# Mutating a nanobody against a Klebsiella helicase

The nanobody covered a largely hydrophobic surface of a DEAD/DEAH box helicase from Klebsiella pneumoniae, formed by helix, strand and loop residues with acidic side chains among them. All structures and outcomes here were computed, and none was tested experimentally.

Target sequence: SQTGSGKTAAFLLPTLNGLATEDTFVPFKERMKAVTQPNILVISPTRELAQQVCQDAIAFVRHMKGVRIAAIMGGMPFGKQIQQLKGAQVVVATPGRLLDLVNRRQIKLDKVDALIVDEADRMLDLGFSEDLEAIS

Starting nanobody: QVQLQESGGGLVQPGGSLRLSCAASGSINVLKPMGWYRQAPGKQREPVAISLFPRLLKYAEPVKGRFTISRDNAQNKVYLQMNSLKPEDTAVYYCWLRDLVTSEESWGQGTQVTVSS

In silico complex, binder last:
Amino acid sequence: SQTGSGKTAAFLLPTLNGLATEDTFVPFKERMKAVTQPNILVISPTRELAQQVCQDAIAFVRHMKGVRIAAIMGGMPFGKQIQQLKGAQVVVATPGRLLDLVNRRQIKLDKVDALIVDEADRMLDLGFSEDLEAIS
Amino acid sequence: QVQLQESGGGLVQPGGSLRLSCAASGSINVLKPMGWYRQAPGKQREPVAISLFPRLLKYAEPVKGRFTISRDNAQNKVYLQMNSLKPEDTAVYYCWLRDLVTSEESWGQGTQVTVSS
Repeated sequence: SQTGSGKTAAFLLPTLNGLATEDTFVPFKERMKAVTQPNILVISPTRELAQQVCQDAIAFVRHMKGVRIAAIMGGMPFGKQIQQLKGAQVVVATPGRLLDLVNRRQIKLDKVDALIVDEADRMLDLGFSEDLEAIS
Repeated sequence: QVQLQESGGGLVQPGGSLRLSCAASGSINVLKPMGWYRQAPGKQREPVAISLFPRLLKYAEPVKGRFTISRDNAQNKVYLQMNSLKPEDTAVYYCWLRDLVTSEESWGQGTQVTVSS
């Protein structure tokens, strides 16, 4: 596999499984009707890493009904990103585009209950210095 | 780089309360989590309470239920309400900020909290 792709998404799996079993799970059809409010946010430093993490996470959740993952990154047409963002519970984003979309009120972060920072060769659960998995 | 200034520390008896305040020198946005760390004598600096987003709050286990972090983004401040204080809470408390765009961290100079009878 590519360096760390399967391993990078693997430690997201407990959090991803929680999405389908949470009391607050909202069906996809209903999520499409409101501004996107993801439960899991992953910050990646480059769009290539954001896309790779997103693809890996999608592969992990393909057996889970109603889980939707979106990538937010610079260089992609704005309208397509807003369309792909609809209903997403997991967002993998580069910081600049994410801030832009927050300021334009296309995404709200009020429902985020897990924040993961993808730094170079590590995924971090920010704030308590917990390494989720080292990925070269 | 954002500069941080703590206030509100002091001497308090066990069971008492204190409210720490931290003022930031620049605009605070959703990509600039803030929080509080502490360092007791002879120990390493440890996280106490972190506000990642308005509703994503994390607390160290020893302070859960007793401490509450809150933010006022309009005034560029973060607060730590500390209730039911114990001698074990005695430490220098540091305000912390991380800029998720630049990965830079900022620290205040610290404010002493002493819990003693």

Numbering is sequential along each chain, with no antibody scheme. Initially, the binder's CDR1 lay against target L99, V102 and L109, CDR2 spanned target V112 to L115 and D125 to F128, and CDR3 reached target P95 and E119.

## Trial 1: E105Q

E105Q scored level with the starting design, which remained the incumbent. Neither glutamate nor glutamine at this CDR3 position kept contact with the target, which probably explains why removing the charge mattered little.

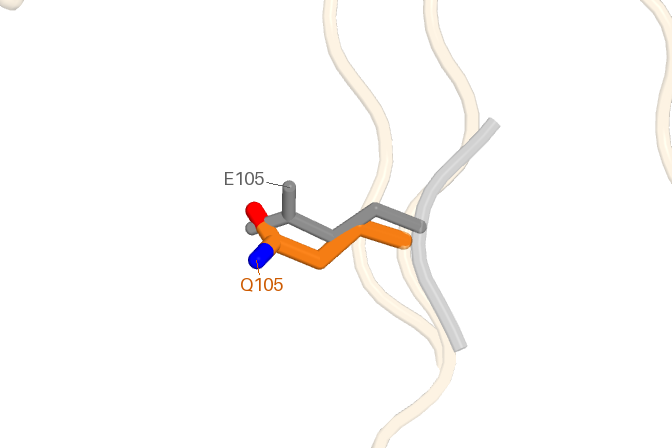
E105Q, with the old side chain gray and the new one orange; target residues, blue in close-ups, are too distant to appear. These views use one predicted model apiece and draw its polar contacts as dashes; a bond that most other predictions lack is treated as absent in the text.

## Trial 2: F53L

With F53L, computed binding went up sharply, making this the incumbent. In CDR2, phenylalanine had touched target L41, L109, V112 and L115; leucine kept only L109 and V112. Binder N29, R55 and A60 gained contacts with target L99, D110 and F128, respectively, while binder K58 lost its salt bridge to target D125 and binder R98 left target L126. An aliphatic side chain may have fitted this hydrophobic patch more easily than a rigid ring, letting its neighbours settle.

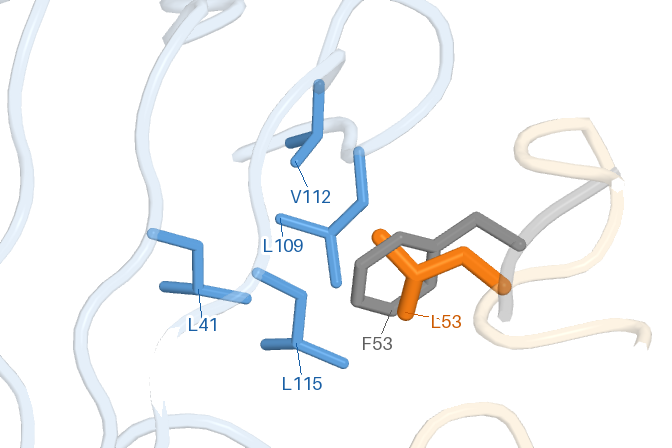
F53L beside target L41, L109, V112 and L115.

## Trial 3: L31F, L56R and S103K

Together, L31F, L56R and S103K scored far below the incumbent. Binder L31 had rested on target P95, L98 and L99, binder L56 on target V112 and D113, and binder S103 had grazed target E119. The variant could not be placed reliably, so no new contacts were available to explain the loss.

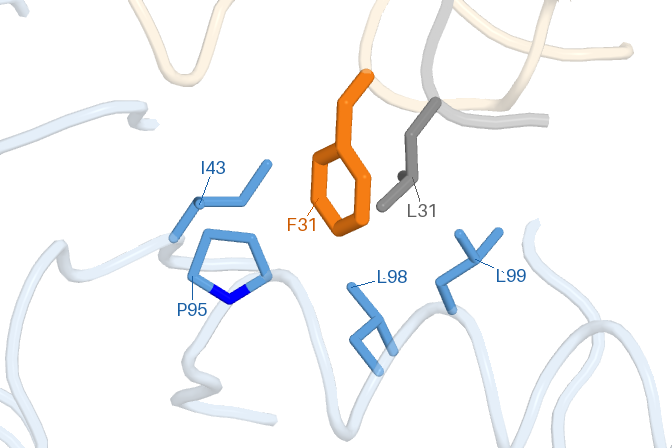
L31F with target I43, P95, L98 and L99.

## Trial 4: L31A, R55S and Y59S

The L31A, R55S and Y59S variant was predicted to bind worse. Alanine gave up leucine's contacts with target P95, L98 and L99. Binder S55 exchanged packing against target D110 for a hydrogen bond to the target L109 backbone, and position 59 stayed marginal. Lost hydrophobic cover on the helix was a plausible cause, though not an isolated one.

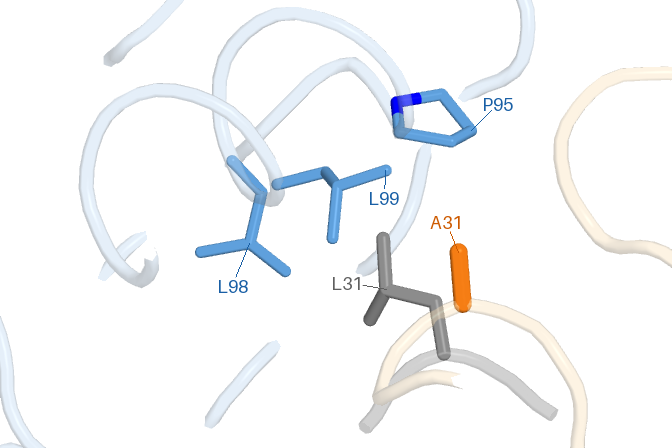
L31A facing target P95, L98 and L99.

## Trial 5: K32M, K58R and E105Q

Combining K32M, K58R and E105Q raised computed binding, and all three joined F53L in the incumbent. Binder R58 retained lysine's packing against target F128 and added a hydrogen bond to the target D113 backbone, while framework P47 gained target G127. Positions 32 and 105 made no lasting contact before or after. Arginine's broad, hydrogen-donating tip offered the likeliest explanation, but K58R was never tried alone.

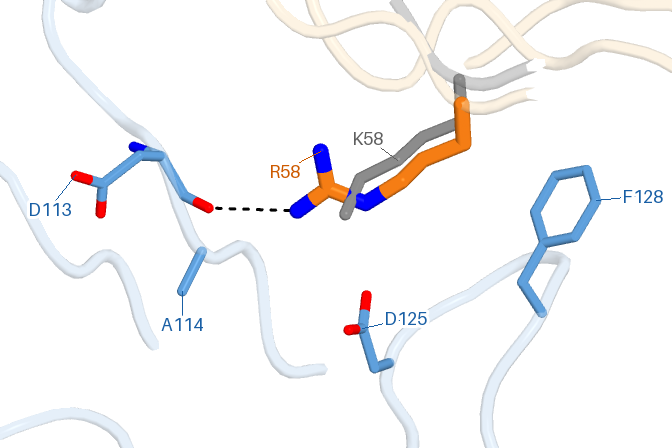
K58R among target D113, A114, D125 and F128.

## Trial 6: I50V, R55P and L56Y

Computed binding fell steeply with I50V, R55P and L56Y. Valine lost target G127, proline moved from target D110 to K111, V112 and D113, and tyrosine added hydrogen bonds to target V112 and D125. However, binder L52 lost target L115 and L126, and binder L53 lost target V112. The new polar contacts apparently did not make up for disturbed hydrophobic packing in CDR2.

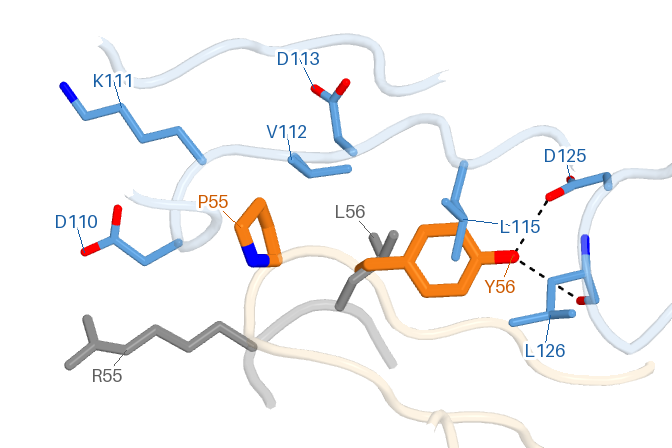
L56Y and R55P with target D110 to D113, L115, D125 and L126.

## Trial 7: N29Y, L56F and L100I

N29Y, L56F and L100I were jointly predicted to bind much worse. Tyrosine stayed on target L99, and isoleucine replaced several glancing contacts with packing on target I43. Phenylalanine added target L115 as binder L52 lost it, and binder R98 approached the likewise positive target R122. Crowding in CDR2 and charge repulsion could both have contributed.

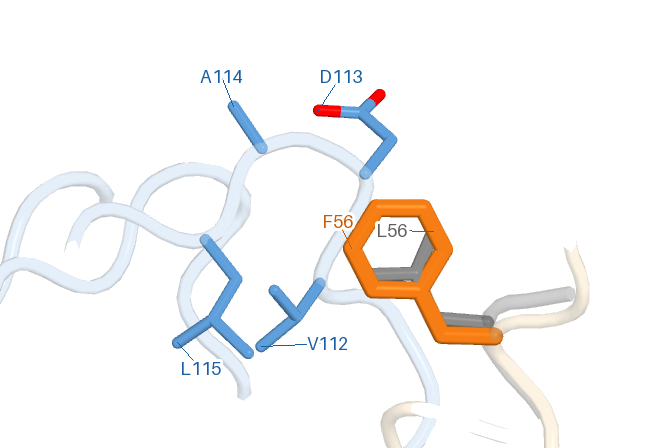
L56F against target V112, D113, A114 and L115.

## Trial 8: N29L, R58G and R98I

The design carrying N29L, R58G and R98I scored far below the incumbent. Glycine lost the hydrogen bond to target D113 and most contact with F128; isoleucine lost the salt bridge to target E119 and packing on L126. The nanobody shifted, its L29 only brushing target L99 and its V30 leaving target V102 and L109. Removing both arginines probably cost useful anchors, although their shares could not be separated.

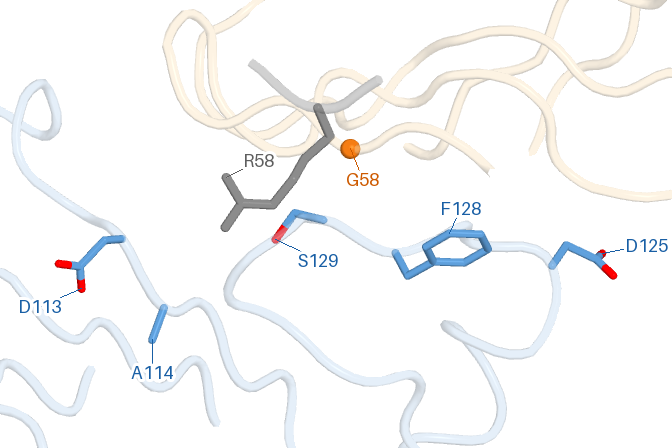
R58G near target D113, A114, D125, F128 and S129.

## Trial 9: L31F, L56W and R58I

L31F, L56W and R58I sent computed binding far down. The original residues had engaged the target helix around L98, the V112 to A114 stretch and F128. No dependable binding arrangement emerged, so poor accommodation of the larger rings remained a guess.

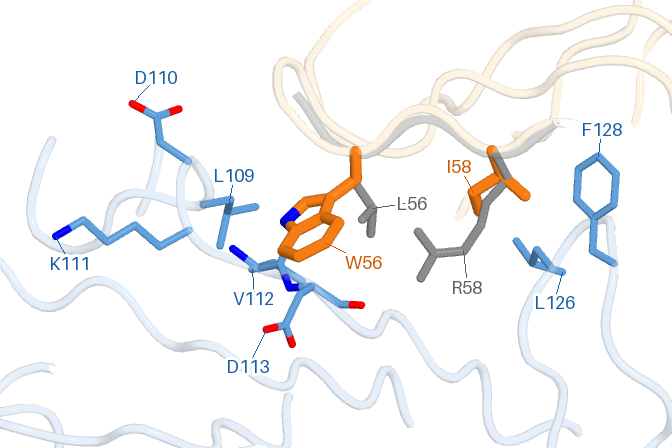
L56W and R58I laid onto the earlier design's pose, with target L109 to D113, L126 and F128.

## Trial 10: I50M

I50M left computed binding essentially unchanged and was not kept. Methionine held target F128 but lost G127, as did binder P47, and binder L52 lost target L115. Those lost contacts therefore seemed dispensable in this setting.

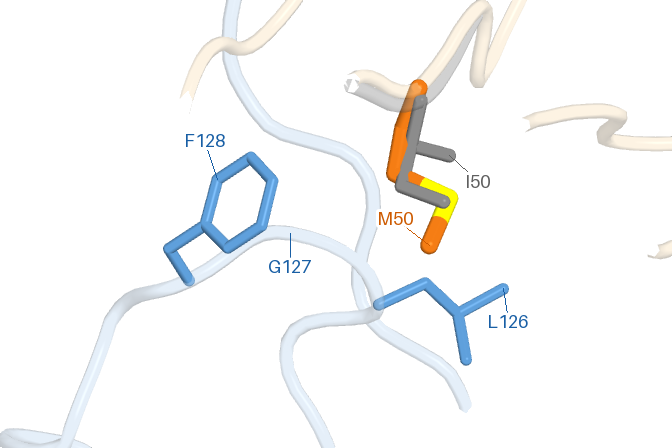
I50M beside target L126, G127 and F128.

## Trial 11: Y59G

Y59G scored on a par with the incumbent, which stayed. This CDR2 tyrosine had only skimmed target F128, and glycine made no stable contact. Although the nanobody shifted, the ring appeared to contribute little.

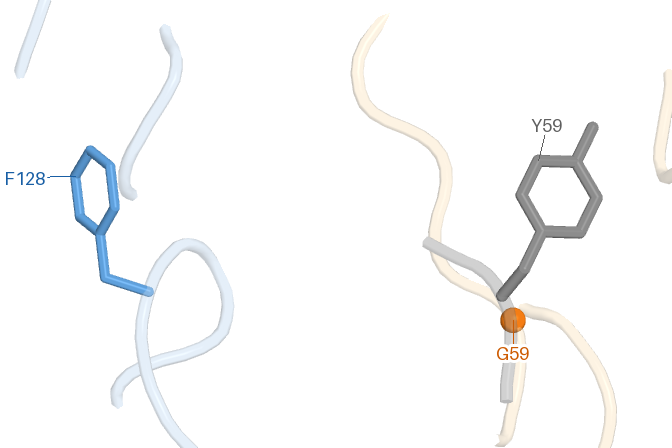
Y59G near target F128.

## Trial 12: R55P, L56I and Y59K

With R55P, L56I and Y59K, the nanobody was predicted to bind far worse. Proline still met target D110 and lysine remained peripheral, but isoleucine lost target D113 and A114, keeping only V112. The binder moved, separating its V30 from target V102 and its I50 from target F128. Proline's backbone restriction may have hindered CDR2, as in trial 6, though both trials included other mutations.

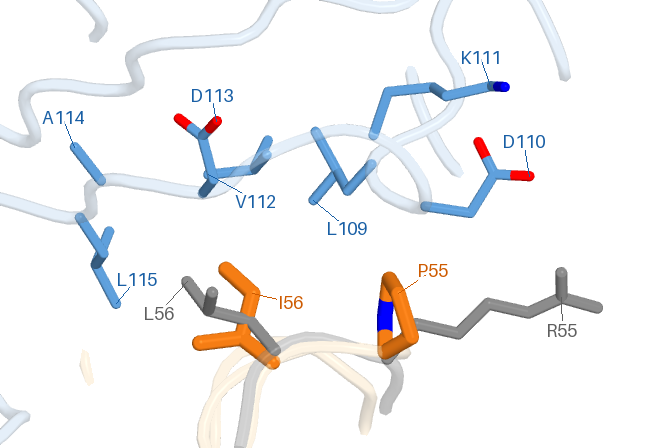
L56I and R55P along target L109 to L115.

## Trial 13: N29F, I50V and L56I

Computed binding went down with N29F, I50V and L56I. Phenylalanine stayed on target L99 and isoleucine added target L115, but the shorter valine lost target G127 and F128. Binder L31 also lost target P95. Thinner packing in these two regions may have outweighed the contacts gained by binder residues 53 to 56.

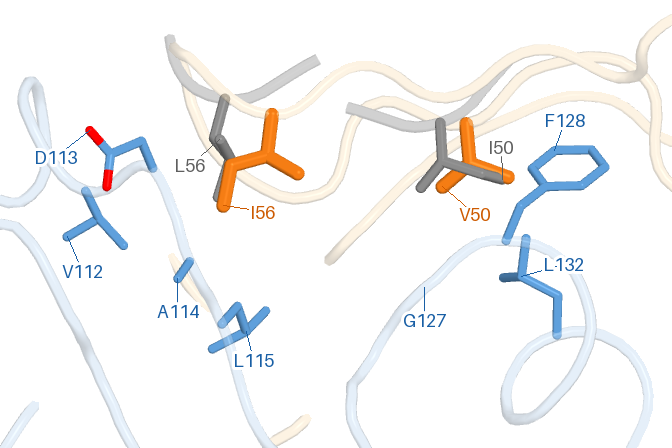
L56I and I50V with target V112 to L115, G127, F128 and L132.

## Trial 14: I50V, L52Y and L56V

I50V, L52Y and L56V together roughly tied with the incumbent and were not carried forward. In a shifted pose, binder V50 kept only target F128, binder Y52 added target L132, and binder V56 traded target A114 for L115. Binder R55 left target D110 and formed a salt bridge with D113. Gains and losses may have cancelled.

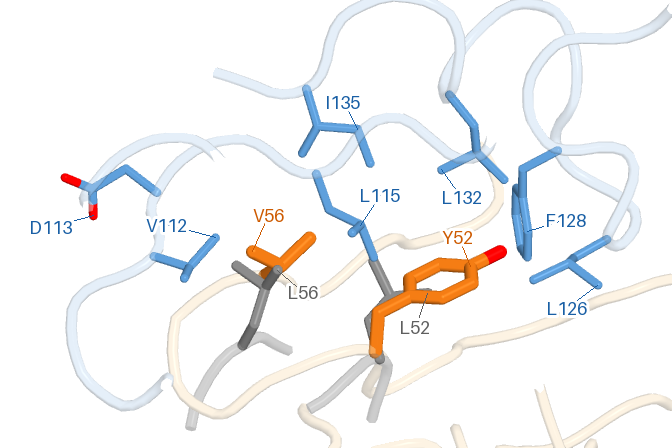
L56V and L52Y among target V112, D113, L115, L126, F128 and L132.

## Trial 15: L53M

L53M was predicted to bind about equally well, so leucine stayed. Methionine kept target L109 and V112 and added L41 and L115, while binder L31, R55 and A60 lost contacts. It reached the same residues as the original phenylalanine, suggesting that shape or flexibility mattered more here than reach.

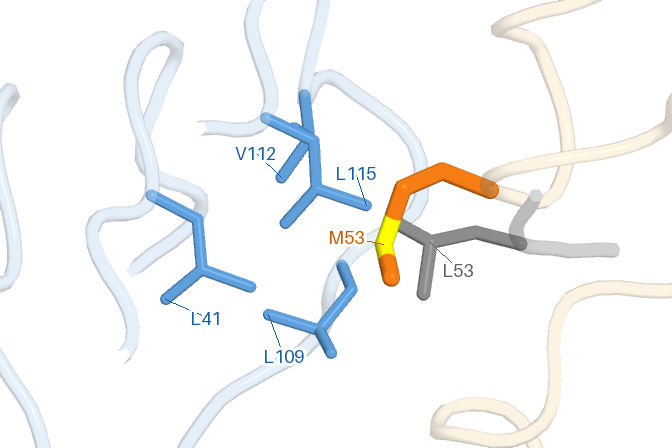
L53M with target L41, L109, V112 and L115.

## Trial 16: I50Y

Computed binding held steady with I50Y, and the incumbent stood. Tyrosine preserved contact with target G127 and F128 and extended to L132, while binder P47 lost target G127 and binder L52 lost target L115. The site seemed to have room for a ring without rewarding it.

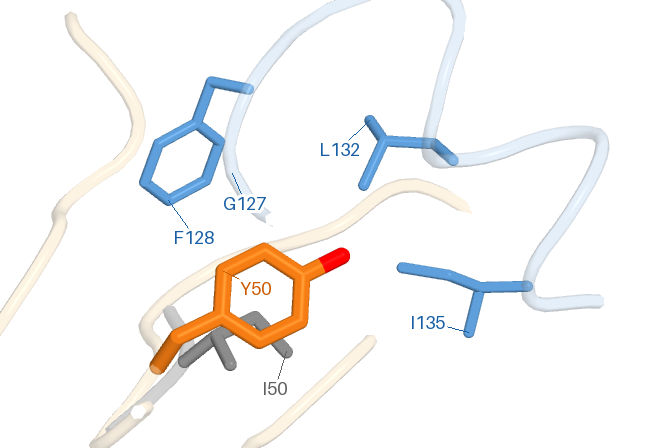
I50Y beside target G127, F128, L132 and I135.

## The final design and what the target favored

The best design came from trial 5. It carried K32M, F53L, K58R and E105Q, scored far above the start and had a confidently predicted interface.

Final nanobody: QVQLQESGGGLVQPGGSLRLSCAASGSINVLMPMGWYRQAPGKQREPVAISLLPRLLRYAEPVKGRFTISRDNAQNKVYLQMNSLKPEDTAVYYCWLRDLVTSEQSWGQGTQVTVSS

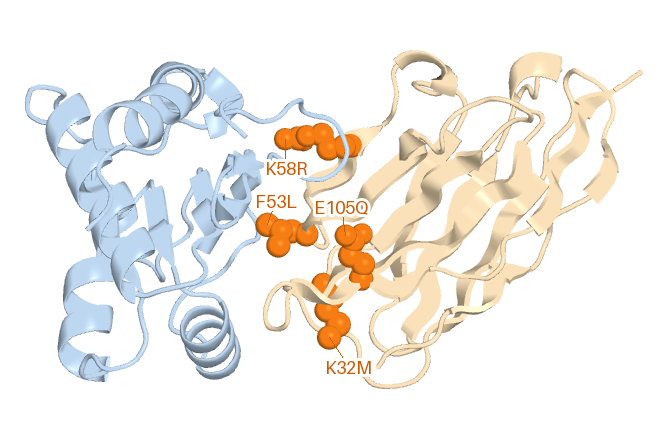
The final complex, with the target pale blue, the binder pale orange and side chains differing from the start as orange spheres.

The predictions favored aliphatic packing supported by polar anchors. The clearest preference was for leucine or methionine over phenylalanine at binder position 53, against target L109 and V112. Binder V30, L31 and V101 covered the target helix, while binder L52 and L56 lay on target V112 to L115 and L126. Position 50 accepted isoleucine, methionine or tyrosine against target F128. Arginine appeared to suit binder positions 58 and 98, bonding to the target D113 backbone and E119 side chain, respectively.

The predictions disfavored combinations that removed those arginines, put proline at 55, placed an aromatic residue or arginine at 56, or replaced binder L31 with alanine or phenylalanine, although none of these mutations was isolated. Extra contacts alone did not reliably raise computed binding when existing packing was lost.